# Reshaping a helical minibinder against a bacterial peroxiredoxin

The target was a thioredoxin-dependent peroxiredoxin from Gammaproteobacteria, and the starting design was a 74-residue minibinder. No binding measurements enter this account; every structure and outcome is a computed prediction.

Target sequence: MRRLLTLIALCFATASAWAAGPNVGDQAPDFHLQDQKGDWHTLETHKGQWLVLYFYPKDFTAGCTTEVCTYRDDTAKLHKAGAVVLGVSLDDVKSHKEFAEKYHVPFPLLSDADSAVAVKYDVLTTTPTGQKYARRETFLVDPSGKIVKVYKDVDPEKNSGQVLADIASLKKGA

Starting design: SDEEFRAKERMDALFLIVELEAARARLKRLLRESSSPADRRRIVRAYRRFVRLSKIQYVLAILEARREHRAAQQ

Predicted complex (target, then binder):
């Protein structure tokens, strides 16, 4: 009886701890990652601005190339809206440098090589054969560091435009 | 090395599969959400275009990597 009630209480506690990743209204999880130039970025570095934090599976793949190029093409509009774009993948700094040079990426690509940030954002997954990668998900963070929108199942061709429109809408409601 | 090059080729192929599976899941969701035949045709055309472009880009990347690998062997 008491052992069964203890197990039920533990299941309830673990169920509460199973609330997936950061949600709208939460403070964005901290990070400390290098970009393709070796410069360090944190959440605090970017407070005071809208932050578009987009995760992607791997440099040089078709979807990731499409996504980085659409964000590149929208960079001026996003910057005018008061937003900074950061891309995050598990690739290393050298890979990001090569990727950014090839496609003329003007915003930071952050290296989460140990997957710690992907775990914090609940975007870490694996291929069928066990290789780790970050899902294609985007987090829109307001100037105070609060998550105001989460984009799951991202269409790499459309997400930058969706984010730009959402920033405009949210700024009007401010 | 030849082993590192072949491992990279396998990794690139694996991530092509990851991208195509994600695109197929997105297609299925968009079709469930659409009620218009014209919208469904548009959704399918966009999906087919994405798959075609992804495969072409993968092949071009592989050919470029193979040229670079052969040059490094000399």
């Amino acid at each position: 009886m008491r052992r069964l009630l203890t197990l039920i209480a533990l299941c309830f506690a673990t169920a509460s701890a199973w609330a997936a990743g950061p949600n709208v209204g939460d403070q964005a999880p901290d990070f400390h990652l290098q970009d393709q130039k070796g410069d360090w970025h944190t959440l605090e570095t970017h407070k005071g601005q809208w932050l578009v934090l987009y995760f992607y599976p791997k440099d040089f793949t078709a979807g990731c190339t499409t996504e980085v190029c659409t964000y590149r093409d929208d960079t001026a509009k996003l910057h005018k809206a008061g937003a900074v774009v950061l891309g995050v993948s598990l690739d290393d700094v050298k890979s990001h440098k090569e990727f950014a040079e090839k496609y003329h990426v003007p915003f930071p690509l952050l290296s989460d090589a140990d997957s710690a940030v992907a775990v914090k954002y609940d975007v870490l997954t694996t291929t069928p054969t066990g290789q780790k990668y970050a899902r294609r998900e985007t987090f829109l963070v307001d100037p105070s560091g609060k998550i105001v929108k989460v984009y799951k199942d991202v269409d790499p061709e459309k997400n930058s435009g969706q984010v730009l429109a959402d920033i405009a809408s949210l700024k009007k409601g401010a | 090395s030849d082993e590192e090059f072949r491992a990279k080729e396998r990794m690139d192929a694996l991530f092509l599969i990851v991208e195509l599976e994600a695109a197929r899941a997105r297609l299925k969701r968009l079709l469930r959400e659409s009620s218009s035949p014209a919208d469904r045709r548009r959704i399918v055309r966009a999906y087919r275009r994405f798959v075609r472009l992804s495969k072409i880009q993968y092949v071009l990347a592989i050919l470029e990597a193979r040229r670079e690998h052969r040059a490094a062997q000399q």

The binder lay against the target with two helices. On helix 1, M11, L14, F15 and V18 covered a patch formed by target P57, K58, T61, T127, Q131 and Y133. Binder E19 hydrogen-bonded to target T61 and the backbone of G63 and C64, and paired with R136. Further along, binder R26 and R29 met the target's D153–D155 stretch.

On helix 2, binder R49 paired with target E157, and F50 rested on target G63 and P156. Binder Q57 sat against target A62 and T65, and E64 formed a salt bridge with target K102. Each round was made on the best design so far, the baseline.

## Round 1: V18I

With V18I, the binder was predicted to hold the target more tightly. The valine on helix 1 had touched only target Y133, whereas isoleucine, one carbon larger, also reached T127. Fuller packing of this patch probably explains the gain.

Elsewhere, binder Q57 gained a hydrogen bond to target T66, F50 traded target G63 for E157, and E19 lost its bonds to target T61 and C64. V18I entered the baseline.

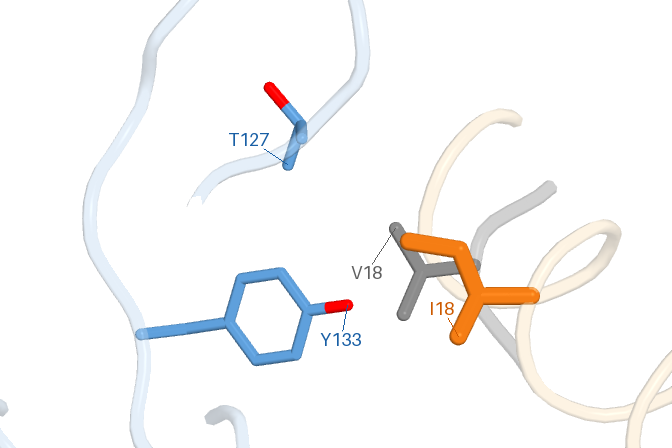
V18I beside target T127 and Y133, with the old side chain gray, the new one orange and target residues blue. Throughout, dashed lines are the polar contacts of just the one model drawn; the text goes by what most predictions agree on, which may be fewer bonds.

## Round 2: R26K

R26K gave a far weaker predicted hit than the baseline, and the complex could not be modelled reliably. The arginine had lain along target D153, V154 and D155, hydrogen-bonding to the V154 backbone. Lysine keeps the charge but is shorter and lacks the flat guanidinium group with its several donors, so this site seems to need arginine's geometry as well. R26 stayed.

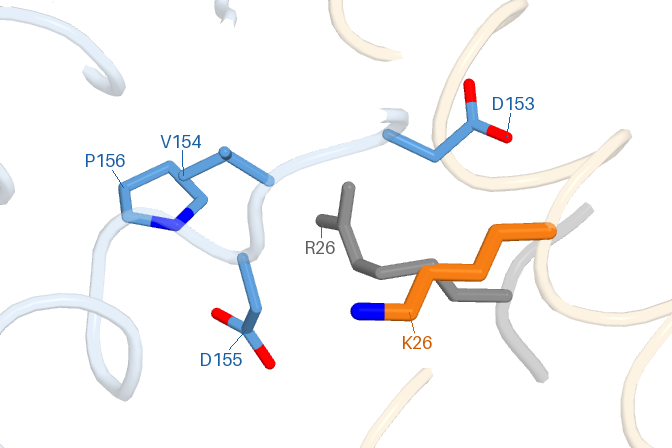
R26K with target D153, V154, D155 and P156.

## Round 3: F50Y

Between the baseline and F50Y, the better predicted binder was the variant. Both rings packed from helix 2 against target P156 and E157, and the only other difference was that binder Q57 left target A62. A hydroxyl might suit this partly polar surface, but no new hydrogen bond appeared, so the contacts leave the gain unexplained. F50Y was carried forward.

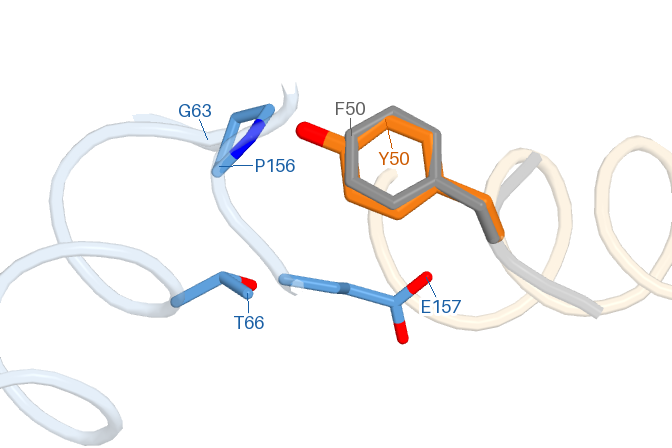
F50Y with target G63, T66, P156 and E157.

## Round 4: L14A+F15S+R26Y

Predicted binding of L14A+F15S+R26Y was severely impaired. Binder F15 had filled the space among target P57, K58, T61, T127 and Y133, and serine kept only K58. Alanine at 14 touched target Q131 instead of T127 and P128. Tyrosine at 26 hydrogen-bonded to target D155, but lost arginine's salt bridge there and its bond to the V154 backbone.

The binder shifted, with I18 moving onto target P57 and K58 and M11 losing its contacts. Helix 1 had probably been loosened in two places, though the blame cannot be divided. The baseline stood.

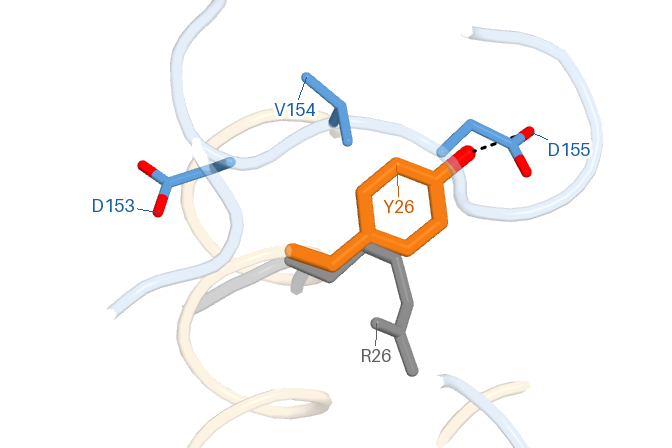
R26Y with target D153, V154 and D155, the old binder laid onto the new pose.

## Round 5: S54M+Q57L+A61Q

Adopting S54M+Q57L+A61Q was expected to weaken the hold on the target greatly, and no dependable pose emerged. On helix 2, S54 and A61 had only grazed target A62 and F60, while Q57 packed against target T65 and bonded to T66. Larger side chains may have crowded this edge just as it lost a hydrogen bond. None was kept.

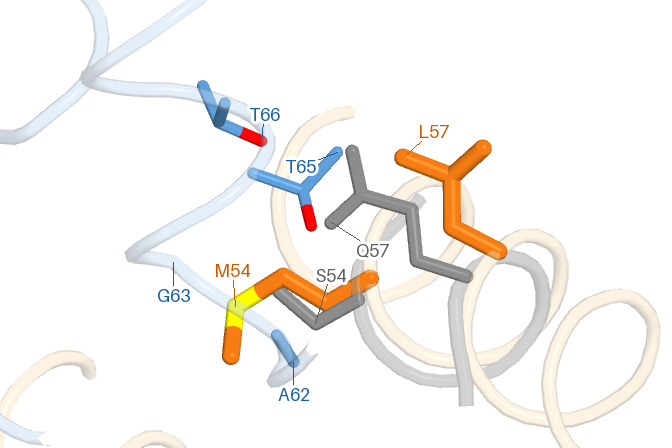
Q57L and S54M with target A62, G63, T65 and T66, the variant laid onto the earlier pose.

## Round 6: L16V+Y50K+Q57L

The binder carrying L16V+Y50K+Q57L was a much weaker predicted hit, with no credible placement on the target. Binder L16 had merely brushed target A62. The other changes removed both the ring on target P156 and E157 and the amide bonded to T66, which plausibly left helix 2 poorly seated. The baseline was retained.

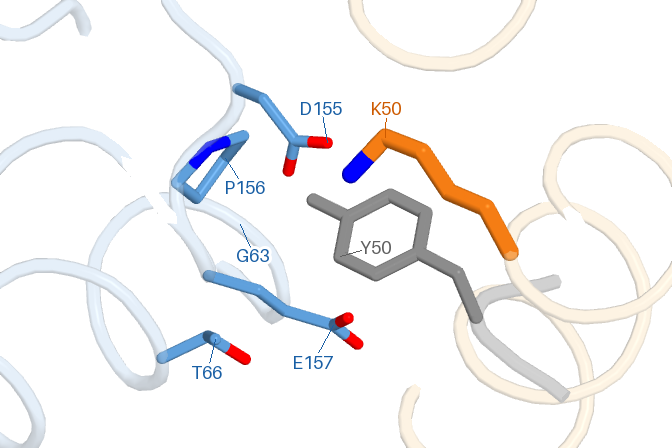
Y50K with target G63, T66, D155, P156 and E157.

## Round 7: Q57L

Of the baseline and Q57L alone, the baseline was predicted to bind better. Glutamine had engaged target T65 and T66, whereas leucine found no lasting contact and the binder took a different pose. Leucine's side chain cannot hydrogen-bond, and this baseline may have relied on that polar link for its position. The loss was smaller than in rounds 5 and 6, suggesting that the accompanying changes had added harm there. Q57 remained.

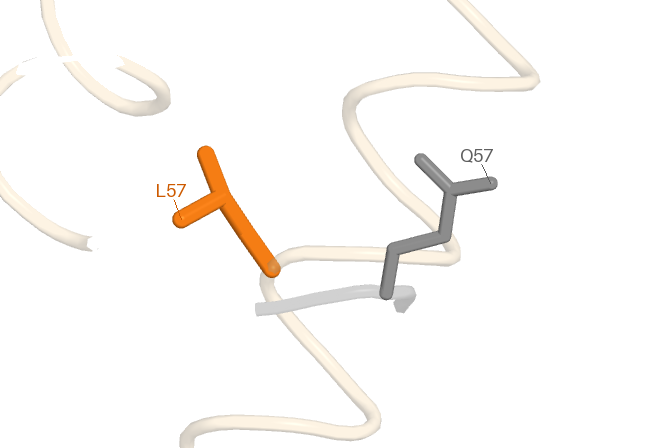
Q57L, with the old binder laid onto the new pose and no target residue near enough to draw.

## Round 8: M11I+L14F+E64L

In predicted binding, M11I+L14F+E64L was badly impaired, and its position on the target was unresolved. Binder M11 had packed against target K58 and Q131, and L14 against T127 and P128. E64 was only skimming target K102 in this baseline. The helix 1 replacements were still hydrophobic, but a branched isoleucine and a bulky ring may have fitted less well than the residues they displaced. All three were dropped.

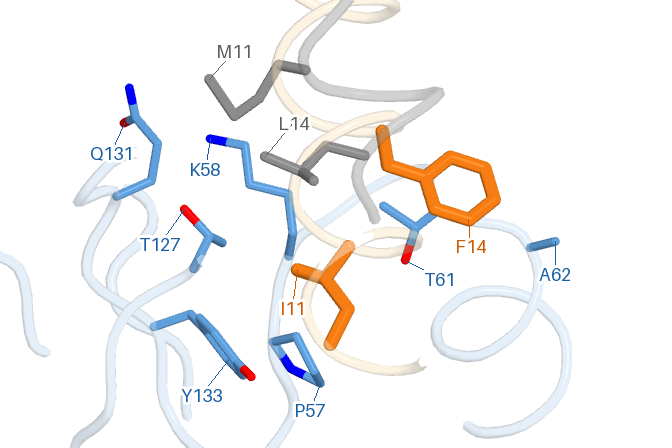
L14F and M11I with target P57, K58, T61, A62, T127, Q131 and Y133.

## Round 9: R26K+S54V+Q57A

With R26K+S54V+Q57A, the target was expected to be held far more weakly, and no trustworthy complex formed. The binder gave up the arginine engaging target V154 and D155 and the glutamine at target T65 and T66, along with a serine near A62. R26K alone had been similarly damaging, so little could be learned about the other two. The baseline stayed.

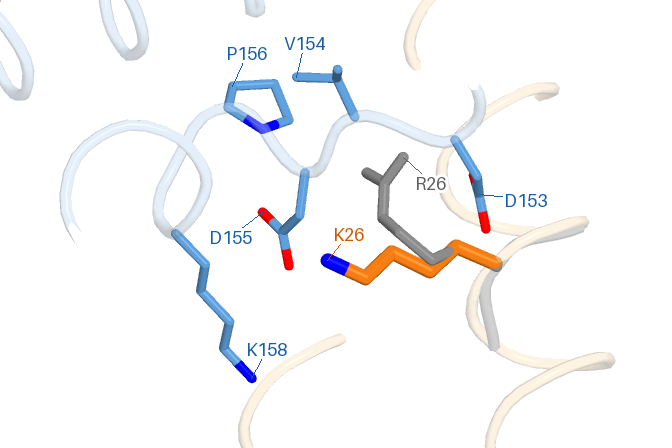
R26K with target D153, V154, D155, P156 and K158, the variant laid onto the earlier pose.

## Round 10: M11R+R26A+E64A

M11R+R26A+E64A made a far weaker predicted hit, lacking a well-defined pose. Alanine at 26 could supply neither the bond to the target V154 backbone nor the salt bridge to D155. Arginine at 11 put a positive charge where methionine had touched target K58, a possible further penalty, while E64A removed only a marginal contact with target K102. The set was discarded.

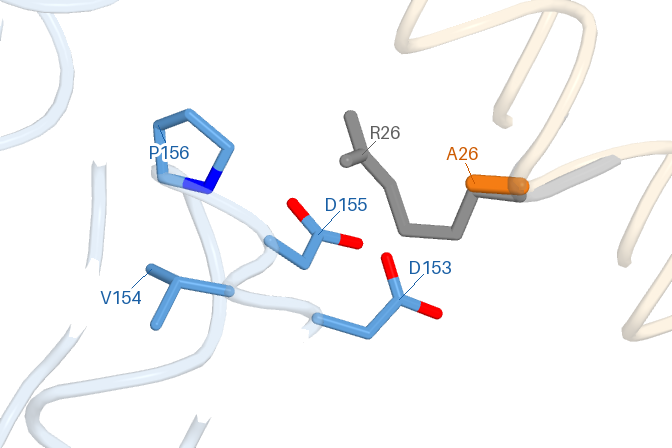
R26A with target D153, V154, D155 and P156, the variant laid onto the earlier pose.

## Round 11: A46E+L53K+A61G

Comparing the baseline with A46E+L53K+A61G, the predictions favored the variant. Binder A46 had made no stable contact, and glutamate there formed a salt bridge with target K158. L53 had lightly touched target T66 and E157, and lysine paired with E157. Glycine at 61 gave up a faint contact with target F60, while binder Q57 regained target A62.

Matching the neighboring opposite charges on this target loop is the likely benefit, though no change was tested alone. All three joined the baseline.

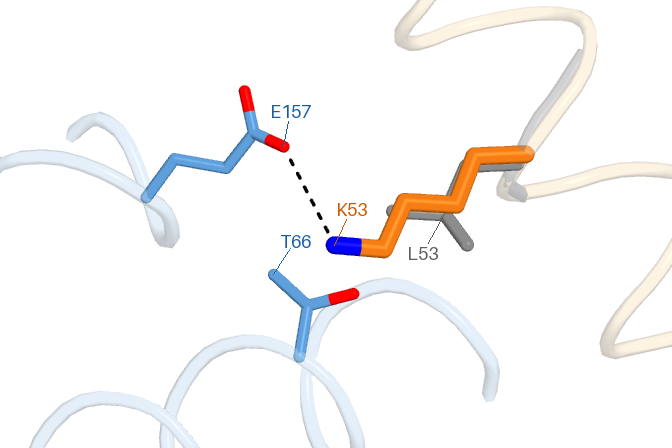
L53K with target T66 and E157.

## Round 12: E19S+Y50N+E64Y

For E19S+Y50N+E64Y, modelled binding was strongly impaired, and the binder could not be placed with confidence. Binder E19 had packed against target G63 and paired with R136, and E64 had by now recovered its salt bridge to target K102. Neither serine nor tyrosine supplies that negative charge, and asparagine offers target P156 much less surface than a ring. Any of these losses could have mattered, and the baseline was kept.

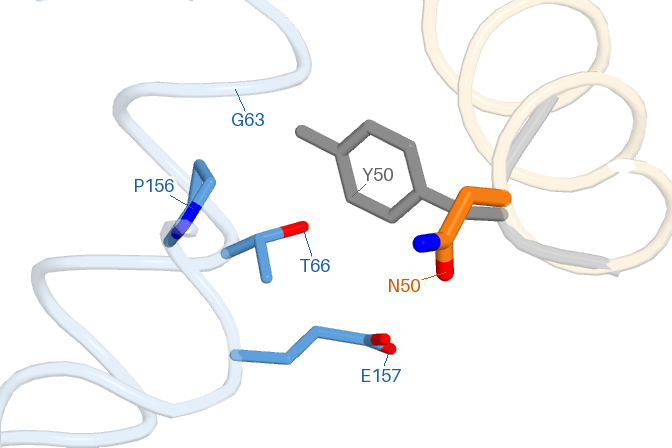
Y50N with target G63, T66, P156 and E157, the variant laid onto the earlier pose.

## Round 13: F15W+E19K+Y50F

Adopting F15W+E19K+Y50F was predicted to loosen the hold on the target sharply, leaving no reliable pose. Lysine at 19 reversed the charge facing target R136, and tryptophan may have overfilled the space that F15 occupied between target P57, T61 and Y133. Phenylalanine at 50 had packed against target P156 in earlier baselines, making it the least likely cause of so large a loss. Nothing was carried forward.

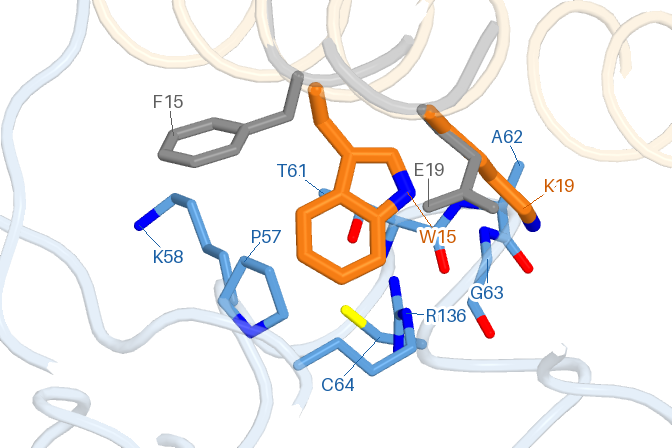
F15W and E19K with target P57, K58, T61, A62, G63, C64 and R136, the variant laid onto the earlier pose.

## Round 14: L14A+R49N+Y50E

L14A+R49N+Y50E was a weaker predicted hit than the baseline. Alanine at 14 still touched target T127. Asparagine at 49 lost the salt bridge to target E157, and glutamate at 50 only grazed P156, while bringing a negative charge toward an acidic loop.

Binder E19 also exchanged its salt bridge with target R136 for backbone bonds to A62 and G63, and F15 left target T61. A poorer grip around target E157 probably contributed, but was not isolated. The baseline held.

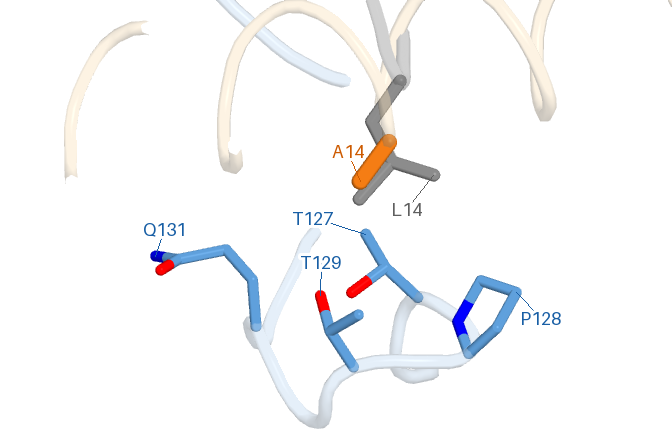
L14A with target T127, P128, T129 and Q131.

## Round 15: A22E+Q57L+R67A

Of the baseline and A22E+Q57L+R67A, the variant was the better predicted binder. Binder A22 had no persistent partner, whereas glutamate packed against target R136 and formed a salt bridge with it. One turn away, binder E19 gained hydrogen bonds to target T61 and the backbone of G63 and C64. Leucine at 57 lost the bond to target T66 but stayed on A62, and position 67 made no lasting contact before or after.

Q57L had hurt on its own in round 7, so the added interactions here and in round 11 may have made that hydrogen bond dispensable. A22E is the most plausible contributor, though untested alone. All three were kept.

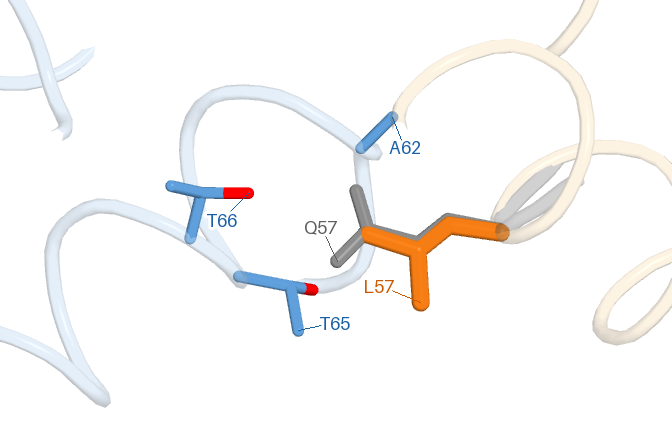
Q57L with target A62, T65 and T66.

## The resulting design

The best design overall carried V18I+A22E+A46E+F50Y+L53K+Q57L+A61G+R67A. It was predicted to bind far better than the start, with a confidently modelled interface.

Final design: SDEEFRAKERMDALFLIIELEEARARLKRLLRESSSPADRRRIVREYRRYVRKSKILYVLGILEARAEHRAAQQ

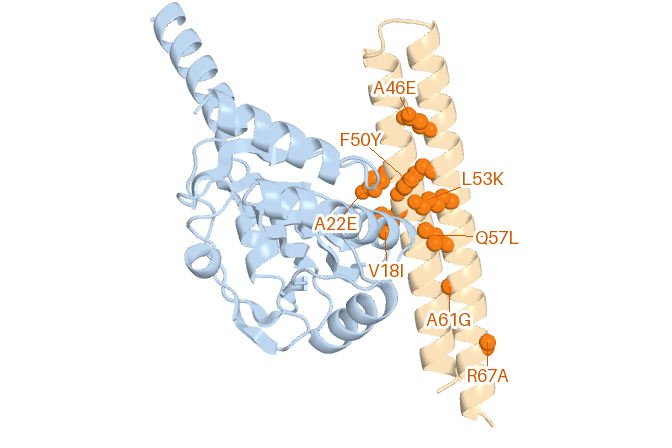
The whole final complex, with the target pale blue, the binder pale orange and side chains that differ from the start as orange spheres.

## What this target wants

On helix 1, the predictions favor well-fitted hydrophobic residues over the target patch around P57, T127, Q131 and Y133: phenylalanine at 15 and isoleucine at 18, flanked by M11 and L14. They also favor glutamates at 19 and 22 facing target R136, and arginine at 26 along target D153–D155, with binder R29 pairing with D153.

On helix 2, they favor tyrosine at 50 over target P156, surrounded by complementary charges: R49 and K53 for target E157, and E46 for K158. Further along, binder E64 pairs with target K102. Binder R42 remained close to target K158, a like-charge pairing that was never tested.

The clearest thing to avoid is replacing binder R26, even with lysine. Variants that resized F15, removed the acid at 19 or lost the ring at 50 also had poorer predicted binding, although always alongside other changes. Position 57 depends on context: glutamine was favored in an earlier baseline, and leucine was tolerated only in a design with additional salt bridges.